Student: An arginine projects from a helix of our target, a Paenibacillus dehydrogenase, near a patch of leucines. How does this 92-residue minibinder meet that surface?

Target sequence: MKHSQPLPTARGIRRACSKELYRARKKLGGYIAADLVAKADELYYKKVLLNLPYIVENRSNRKLLADWFDANVCGDIAELWNVEPEALAKAFRDAFGG

Starting binder: NSLSDKELLSLTRRGLLALGRRVRRAGKRAKKSARRIAREIYRALVMYAQSVAEEYGVSEDLRDEIFDIAISISNSFMAELEAEEAAEAAAQ

Here is the predicted structure of the unmutated complex.
């Protein structure tokens, strides 16, 4: 019986980050240029990669992971997209389920 | 100086394995838990992978492949360390 799960692939992480931000963007509304979407995807991917063991360890705790996003990712993307950080944080929680 | 993608991946894999073994050895000498050693290996391998990607100016696809190799090797070390720890616990 295995006690820990292997870490996901980088390609899998990149796809998950893109899907999560897409769903959040749909909740947020408005228009965001394609290049700014791509930059946010890359930013989020890099932050997840650096913190991957923490994220995988807590994968069942969506509130904790949404808190992590709010504290560590949201501000940078909100600045990039020129949106209110609180609005993005809410959109992410609604889409992510945290 | 002009490495093919396959040559770079091969050299990178060997470097990652050597680094992982070195971090594991140091962690075992310091009597760290399997979980702590595995986290230190992960950190070291990801940082090494990042430095390779930056040094060689690789494409996005090749960068992801380099990180995949680092993650795969980290998973192998983690599984090995956890199995050794479980075997040691069972023998006590």
């Amino acid at each position: 019986m295995k006690h820990s799960q292997p870490l996901p692939t980088a390609r899998g992480i990149r796809r998950a980050c893109s899907k999560e931000l897409y769903r959040a963007r749909k909740k947020l509304g408005g228009y965001i240029a394609a290049d700014l979407v791509a930059k946010a995807d890359e930013l989020y991917y890099k932050k997840v990669l650096l913190n991957l063991p923490y994220i995988v360890e807590n994968r069942s705790n969506r509130k904790l992971l949404a808190d992590w996003f709010d504290a560590n990712v949201c501000g940078d993307i909100a600045e990039l997209w020129n949106v209110e950080p609180e609005a993005l944080a809410k959109a992410f929680r609604d889409a992510f389920g945290g | 100086n002009s490495l093919s993608d396959k040559e770079l991946l091969s050299l990178t894999r060997r470097g990652l394995l050597a680094l992982g073994r070195r971090v594991r050895r140091a962690g075992k000498r310091a009597k760290k838990s399997a979980r702590r050693i595995a986290r230190e290996i992960y950190r070291a391998l990801v940082m090494y992978a990042q430095s390779v990607a930056e040094e060689y100016g690789v494409s996005e696809d090749l960068r992801d492949e380099i990180f995949d190799i680092a993650i795969s090797i980290s998973n192998s070390f983690m599984a090995e360390l956890e199995a050794e720890e479980a075997a040691e616990a069972a023998a006590q």

Tutor: All the structures and binding outcomes here are computed, not measured. That arginine, target Arg14, forms salt bridges with Glu60 and Asp64 on the binder's third helix. Binder Phe67, on the same helix, and Tyr42, on the second, lie against target Leu49 and Leu52 respectively. Each trial alters the best binder so far, which we call the baseline.

Student: Should I prioritize Asp64Glu when choosing which binders to make?

Tutor: No, predicted binding falls, so the baseline stays. Binder Asp64 pairs with target Arg14 and hydrogen-bonds to target Tyr45, while the glutamate variant has no reliable placement. The charge is the same, so the extra length may fit poorly in this design.

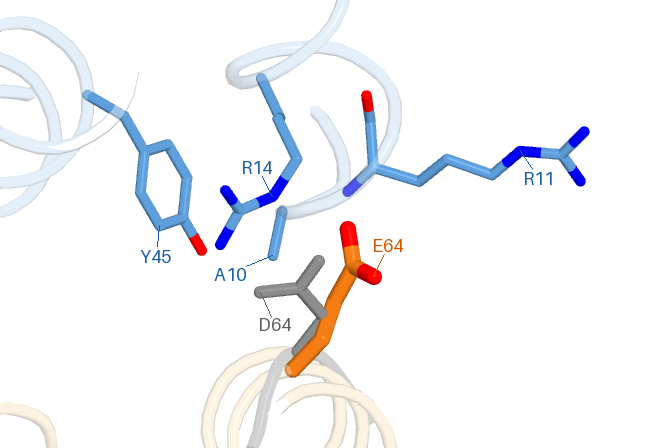
Asp64Glu, with the old side chain gray, the new one orange, and target Ala10, Arg11, Arg14 and Tyr45 blue. Each close-up shows one of several predicted models, with close polar atoms joined by dashes; the text counts only contacts that most of the models share.

Student: Does Ile71Phe do anything to binding at all?

Tutor: Yes, it strengthens predicted binding and joins the baseline. On the third helix, isoleucine touches target Leu7 and Ala10, whereas phenylalanine reaches Ala10, Ile13, Leu49 and Leu52. The larger ring probably fills this hydrophobic hollow better. Other contacts shift too, with binder Glu54 gaining a salt bridge to target Lys46.

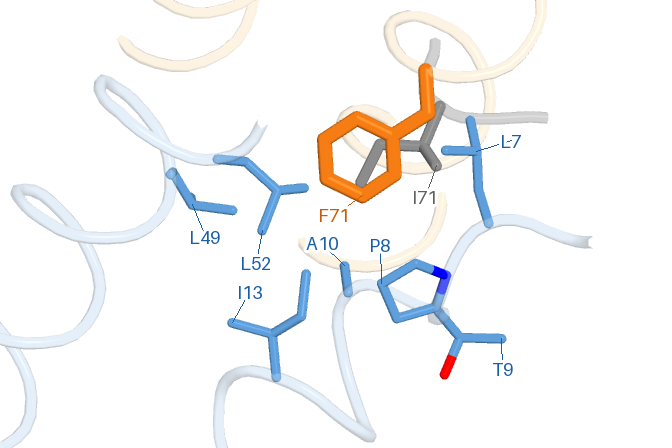
Ile71Phe among target Leu7, Ala10, Ile13, Leu49 and Leu52.

Student: With Phe71 in place, would Asp64Glu outcompete the baseline?

Tutor: No, it is predicted to lose badly. Binder Asp64 now rests against target Ala10 and Arg11 while pairing with Arg14. Glutamate again leaves the binding arrangement uncertain, perhaps because this snug spot has little room for a longer chain.

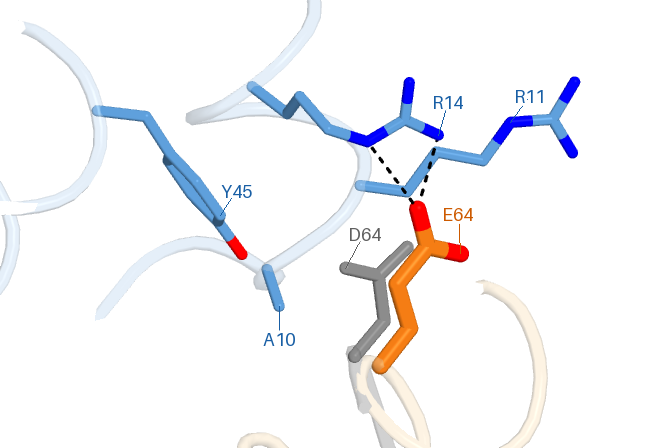
Asp64Glu beside target Ala10, Arg11, Arg14 and Tyr45.

Student: Should I prioritize Tyr42His?

Tutor: Yes, predicted binding rises, and it is carried forward. Like tyrosine, histidine hydrogen-bonds to the backbone of target Leu49 and lies against Leu52 and Pro53. Elsewhere, binder Val46 gains contact with target Leu50, and binder Glu54 loses its salt bridge. The smaller ring may let the second helix settle differently.

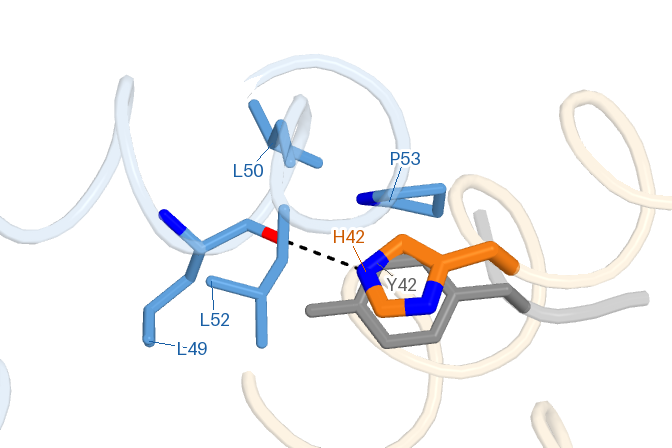
Tyr42His with target Leu49, Leu50, Leu52 and Pro53.

Student: Does Glu60Arg affect binding?

Tutor: Yes, it greatly weakens predicted binding. In this baseline, binder Glu60 only grazes target Arg14. The new arginine presses against that residue, placing positive charge beside positive charge, so repulsion is the likely cause.

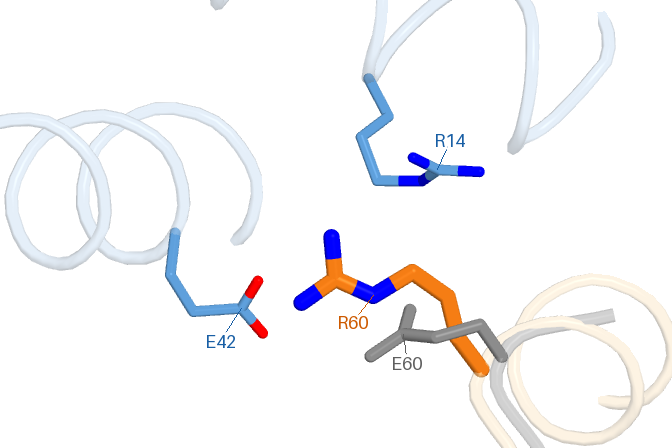
Glu60Arg near target Arg14 and Glu42.

Student: Would Glu60Val outcompete the baseline?

Tutor: Plausibly not; they look evenly matched in the predictions, and Glu60 stays. Valine, like the glutamate, hardly reaches target Arg14. This suggests that losing a negative charge here matters much less than adding a positive one.

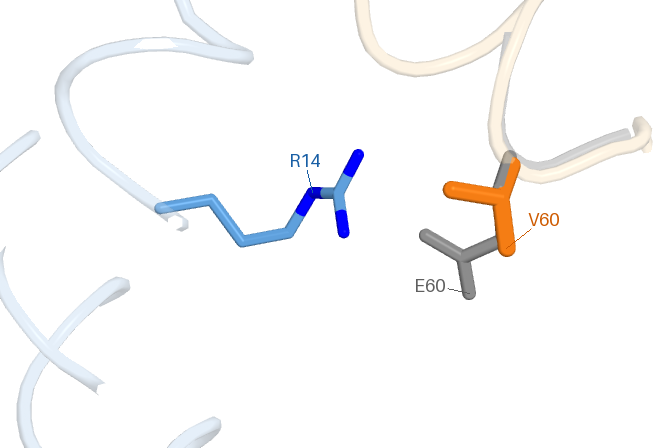
Glu60Val beside target Arg14.

Student: Should I prioritize Ala53Ser/Asp64Glu?

Tutor: Yes, predicted binding rises, and both substitutions enter the baseline. Binder position 53, on the second helix, has no lasting target contact as either residue. Glu64 keeps the aspartate's contacts with target Ala10, Arg11 and Arg14 but lacks its hydrogen bond to Tyr45, so the contacts don't explain the gain. Ser53 and His42 are both new since Asp64Glu was tried alone, and neither half of this pair can take sole credit.

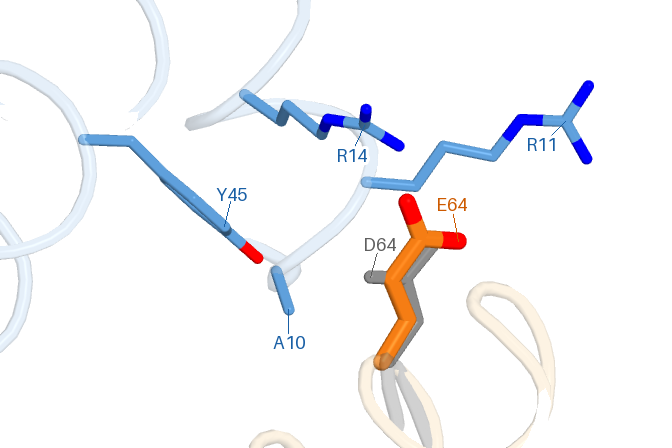
Asp64Glu with target Ala10, Arg11, Arg14 and Tyr45.

Student: Does Glu60Arg do anything on this new baseline?

Tutor: Yes, modelled binding is far weaker. Binder Glu60 now has a salt bridge with target Arg14. Arginine stays in contact but presumably turns that attraction into repulsion.

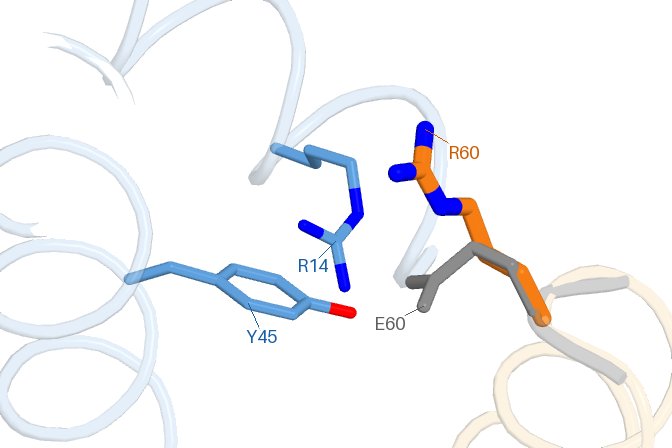
Glu60Arg near target Arg14 and Tyr45.

Student: Would Asp68Ile beat the baseline to the target?

Tutor: No, it is expected to lose heavily. Asp68, on the binder's third helix, touches target Thr9 and hydrogen-bonds to the backbone of Ala10. An isoleucine side chain cannot make that bond, which may be why the variant finds no dependable position on the target.

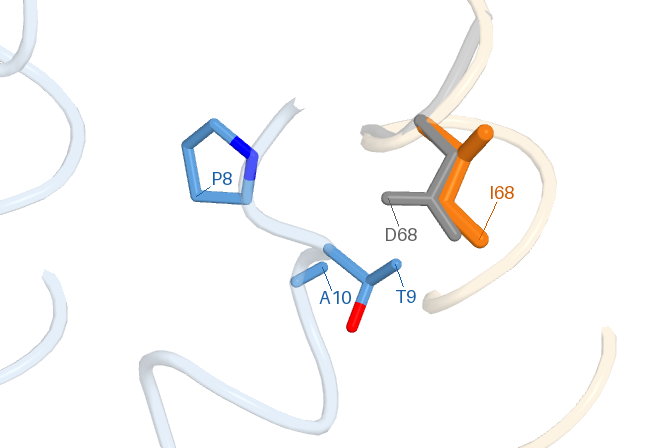
Asp68Ile overlaid on the baseline's pose, with target Pro8, Thr9 and Ala10.

Student: Is Ala38Ser/Glu60Arg worth prioritizing?

Tutor: No, predicted binding falls sharply. Position 38, on the binder's second helix, makes no persistent target contact before or after. Arg60 again trades the salt bridge to target Arg14 for neighboring like charges. Glu60Arg alone does similar harm, so there is no need to blame the serine.

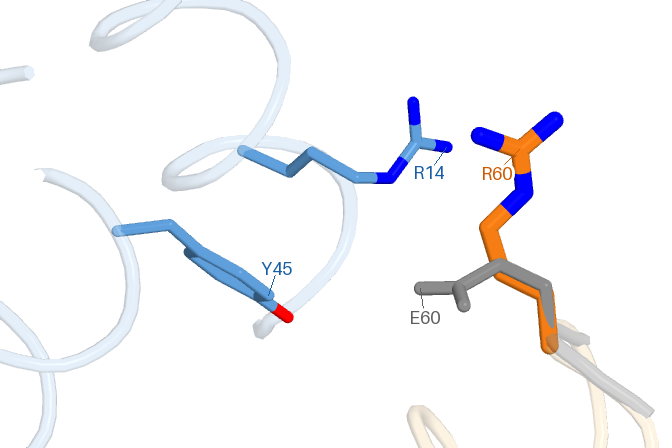
Glu60Arg alongside target Arg14 and Tyr45.

Student: Does Glu65Arg/Phe71Leu change binding?

Tutor: Yes, it is predicted to weaken it greatly. Leucine keeps target Leu49 and Leu52 but loses the ring's reach to Ala10 and Ile13. Binder position 65, also on the third helix, has no steady partner on the target either way. A less well filled hollow is a plausible cause, though the charge reversal could contribute too.

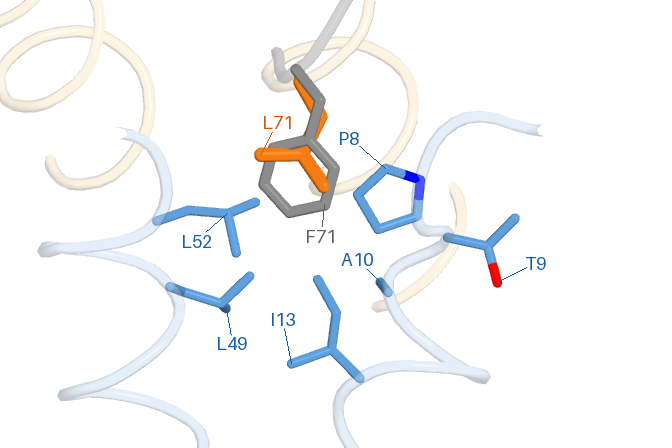
Phe71Leu among target Ala10, Ile13, Leu49 and Leu52.

Student: Would Met47Lys outcompete the baseline?

Tutor: No, it would lose by a wide predicted margin. Met47, on the binder's second helix, just brushes target Leu50. Lysine makes fuller contact, while binder Glu60 loses its packing against target Arg14. A charge beside a leucine may be costly, but the contacts leave the cause open.

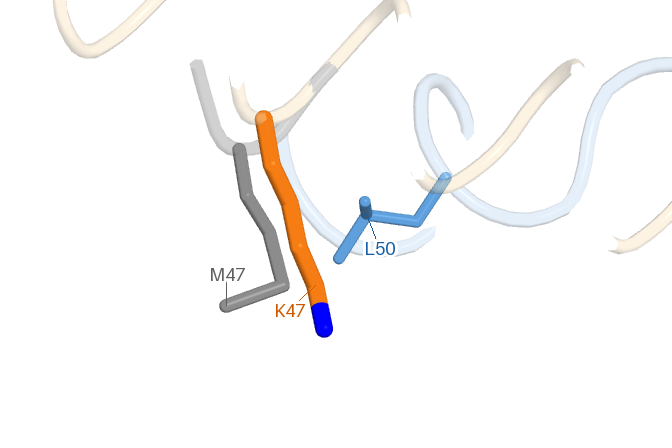
Met47Lys next to target Leu50.

Student: Should I prioritize Arg43Trp?

Tutor: No, computed binding drops steeply. Both side chains lie against target Leu50 from the binder's second helix, and binder Glu60 again loses packing with target Arg14. The rigid, bulky ring may shift the binder where a flexible arginine can adapt.

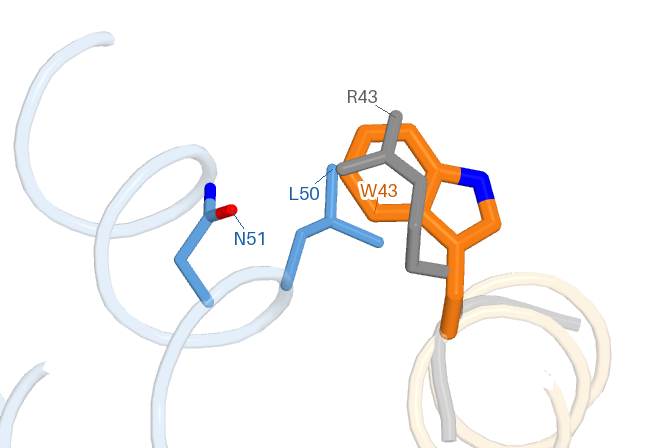
Arg43Trp beside target Leu50 and Asn51.

Student: Does Glu60Trp do anything to binding?

Tutor: Yes, it weakens predicted binding, though less than arginine does. Tryptophan lies against target Arg14 and Tyr45 but cannot form the glutamate's salt bridge. Its bulk may be awkward here despite the added contact.

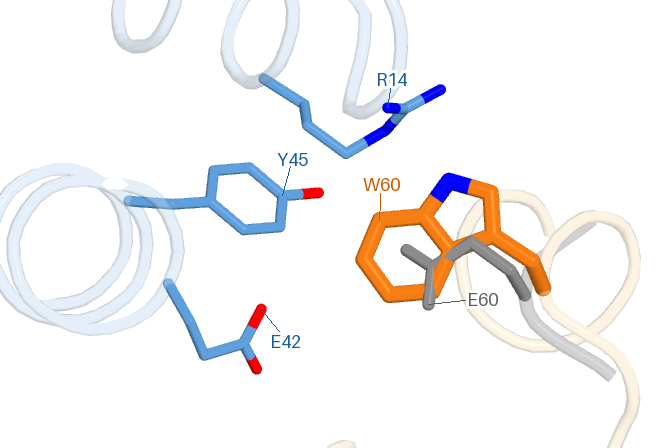
Glu60Trp with target Arg14, Glu42 and Tyr45.

Student: Would Glu60Leu outcompete the baseline?

Tutor: Plausibly not; predicted binding is about level, so Glu60 remains. Leucine gives up the salt bridge to target Arg14 and has no regular contact with the target. That bridge therefore seems dispensable, which points to bulk as tryptophan's problem and positive charge as arginine's.

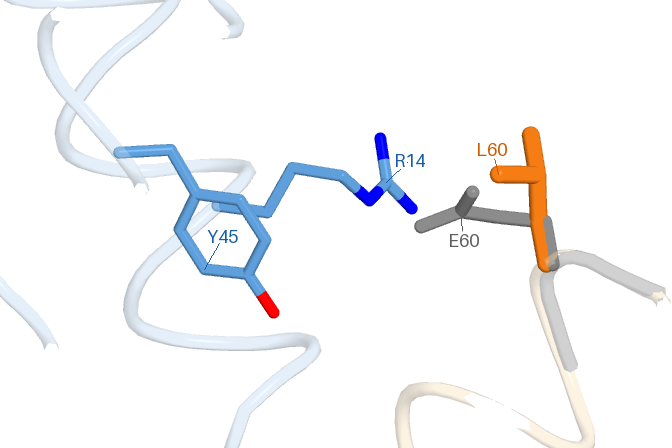
Glu60Leu near target Arg14 and Tyr45.

Student: Does Met47Ser deserve priority?

Tutor: No, predicted binding falls a long way. Serine, like methionine, only skims target Leu50, but packing is lost between binder His42 and target Leu52, and between binder Glu60 and target Arg14. Methionine may support the binder's own shape, and through it the interface.

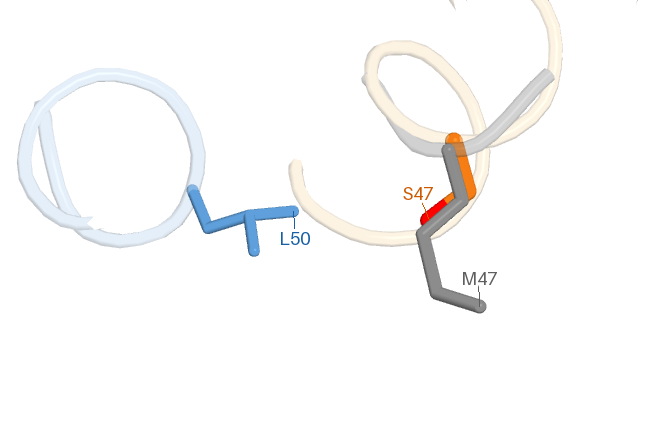
Met47Ser beside target Leu50.

Student: Does Met47Gln make any difference?

Tutor: Yes, modelled binding is much weaker. Glutamine is close to methionine in size and has the same faint contact with target Leu50, yet binder Glu60 again loses packing with target Arg14. Lysine, serine and glutamine are all more polar than methionine, so its hydrophobic character may be what counts. The direct contacts don't explain it.

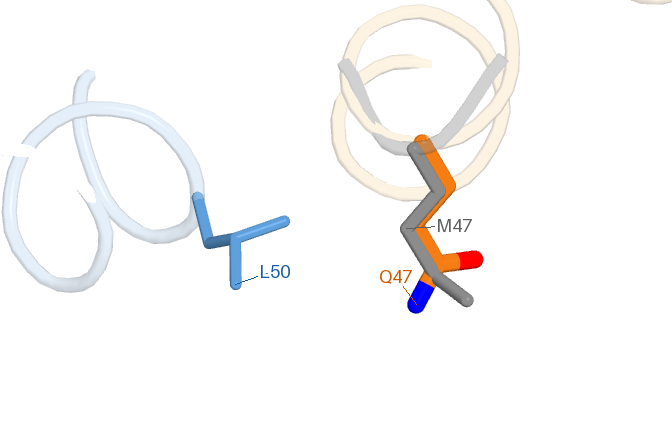
Met47Gln next to target Leu50.

Student: Would Phe67His outcompete the baseline?

Tutor: No, it is predicted to fall far behind. Binder Phe67 lies against target Ala10 and Leu49, and the histidine variant cannot be placed with confidence. A smaller, more polar ring probably suits that nonpolar surface poorly.

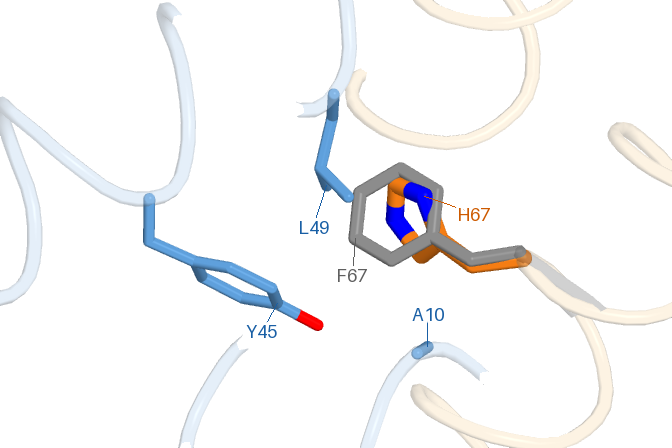
Phe67His overlaid on the baseline's pose, with target Ala10, Tyr45 and Leu49.

Student: Should I prioritize Glu54Tyr?

Tutor: No, predicted binding falls steeply. Glu54, on the binder's second helix, makes only glancing contact with target Lys46, and the tyrosine variant has no trustworthy bound structure. Lost charge attraction or added bulk might matter, but so light a contact doesn't explain so large a loss.

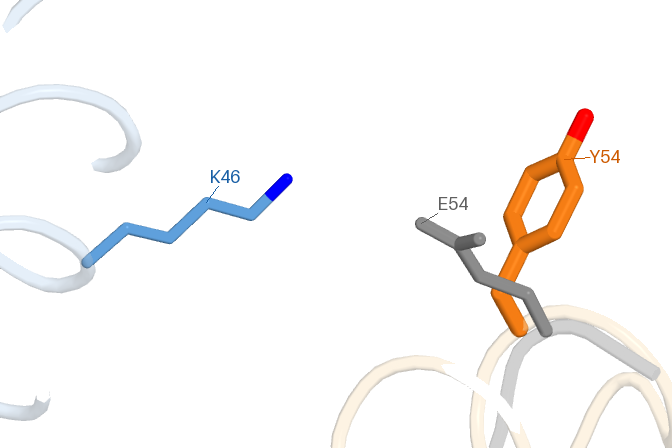
Glu54Tyr overlaid on the baseline's pose, with target Lys46.

Student: Which design comes out best overall?

Tutor: The one carrying Tyr42His/Ala53Ser/Asp64Glu/Ile71Phe. It is predicted to bind far better than the starting binder, and its interface is modelled with confidence.

Final binder: NSLSDKELLSLTRRGLLALGRRVRRAGKRAKKSARRIAREIHRALVMYAQSVSEEYGVSEDLREEIFDIAFSISNSFMAELEAEEAAEAAAQ

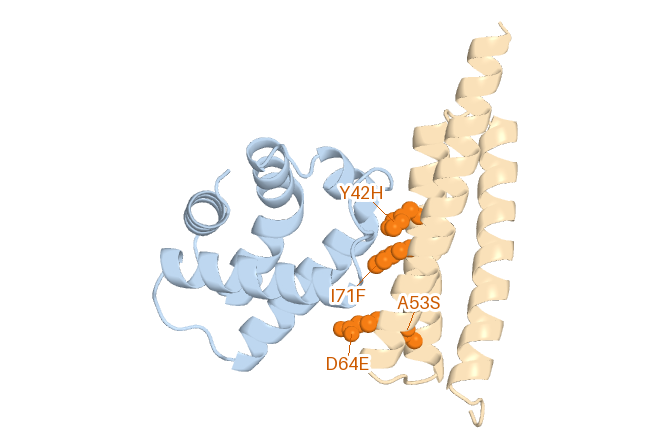
The final complex, with the target pale blue, the binder pale orange, and side chains that differ from the start as orange spheres.

Student: So what does this target want from a binder?

Tutor: The predictions favor a hydrophobic center, with binder Phe67 and Phe71 covering the surface formed by target Ala10, Ile13, Leu49 and Leu52. Beside it, they favor side chains that hydrogen-bond to the target's backbone: a compact histidine at binder position 42 and an aspartate at 68. Binder Arg43 and Val46 cover target Leu50, and binder Asn75 meets target Leu7.

Complementary charges surround that center. Binder Arg35 and Arg39 pair with target Glu57, and binder Arg63 with target Glu42. An acid at binder position 64 pairs with target Arg14, though glutamate is favored only in the design that also has His42 and Ser53. Binder position 60 accepts glutamate, valine or leucine.

On the binder, the predictions argue against arginine or tryptophan at 60, a polar ring at 67, isoleucine at 68, and bulky aromatics at 43 or 54. They also favor keeping Met47 over polar replacements, even though it scarcely meets the target.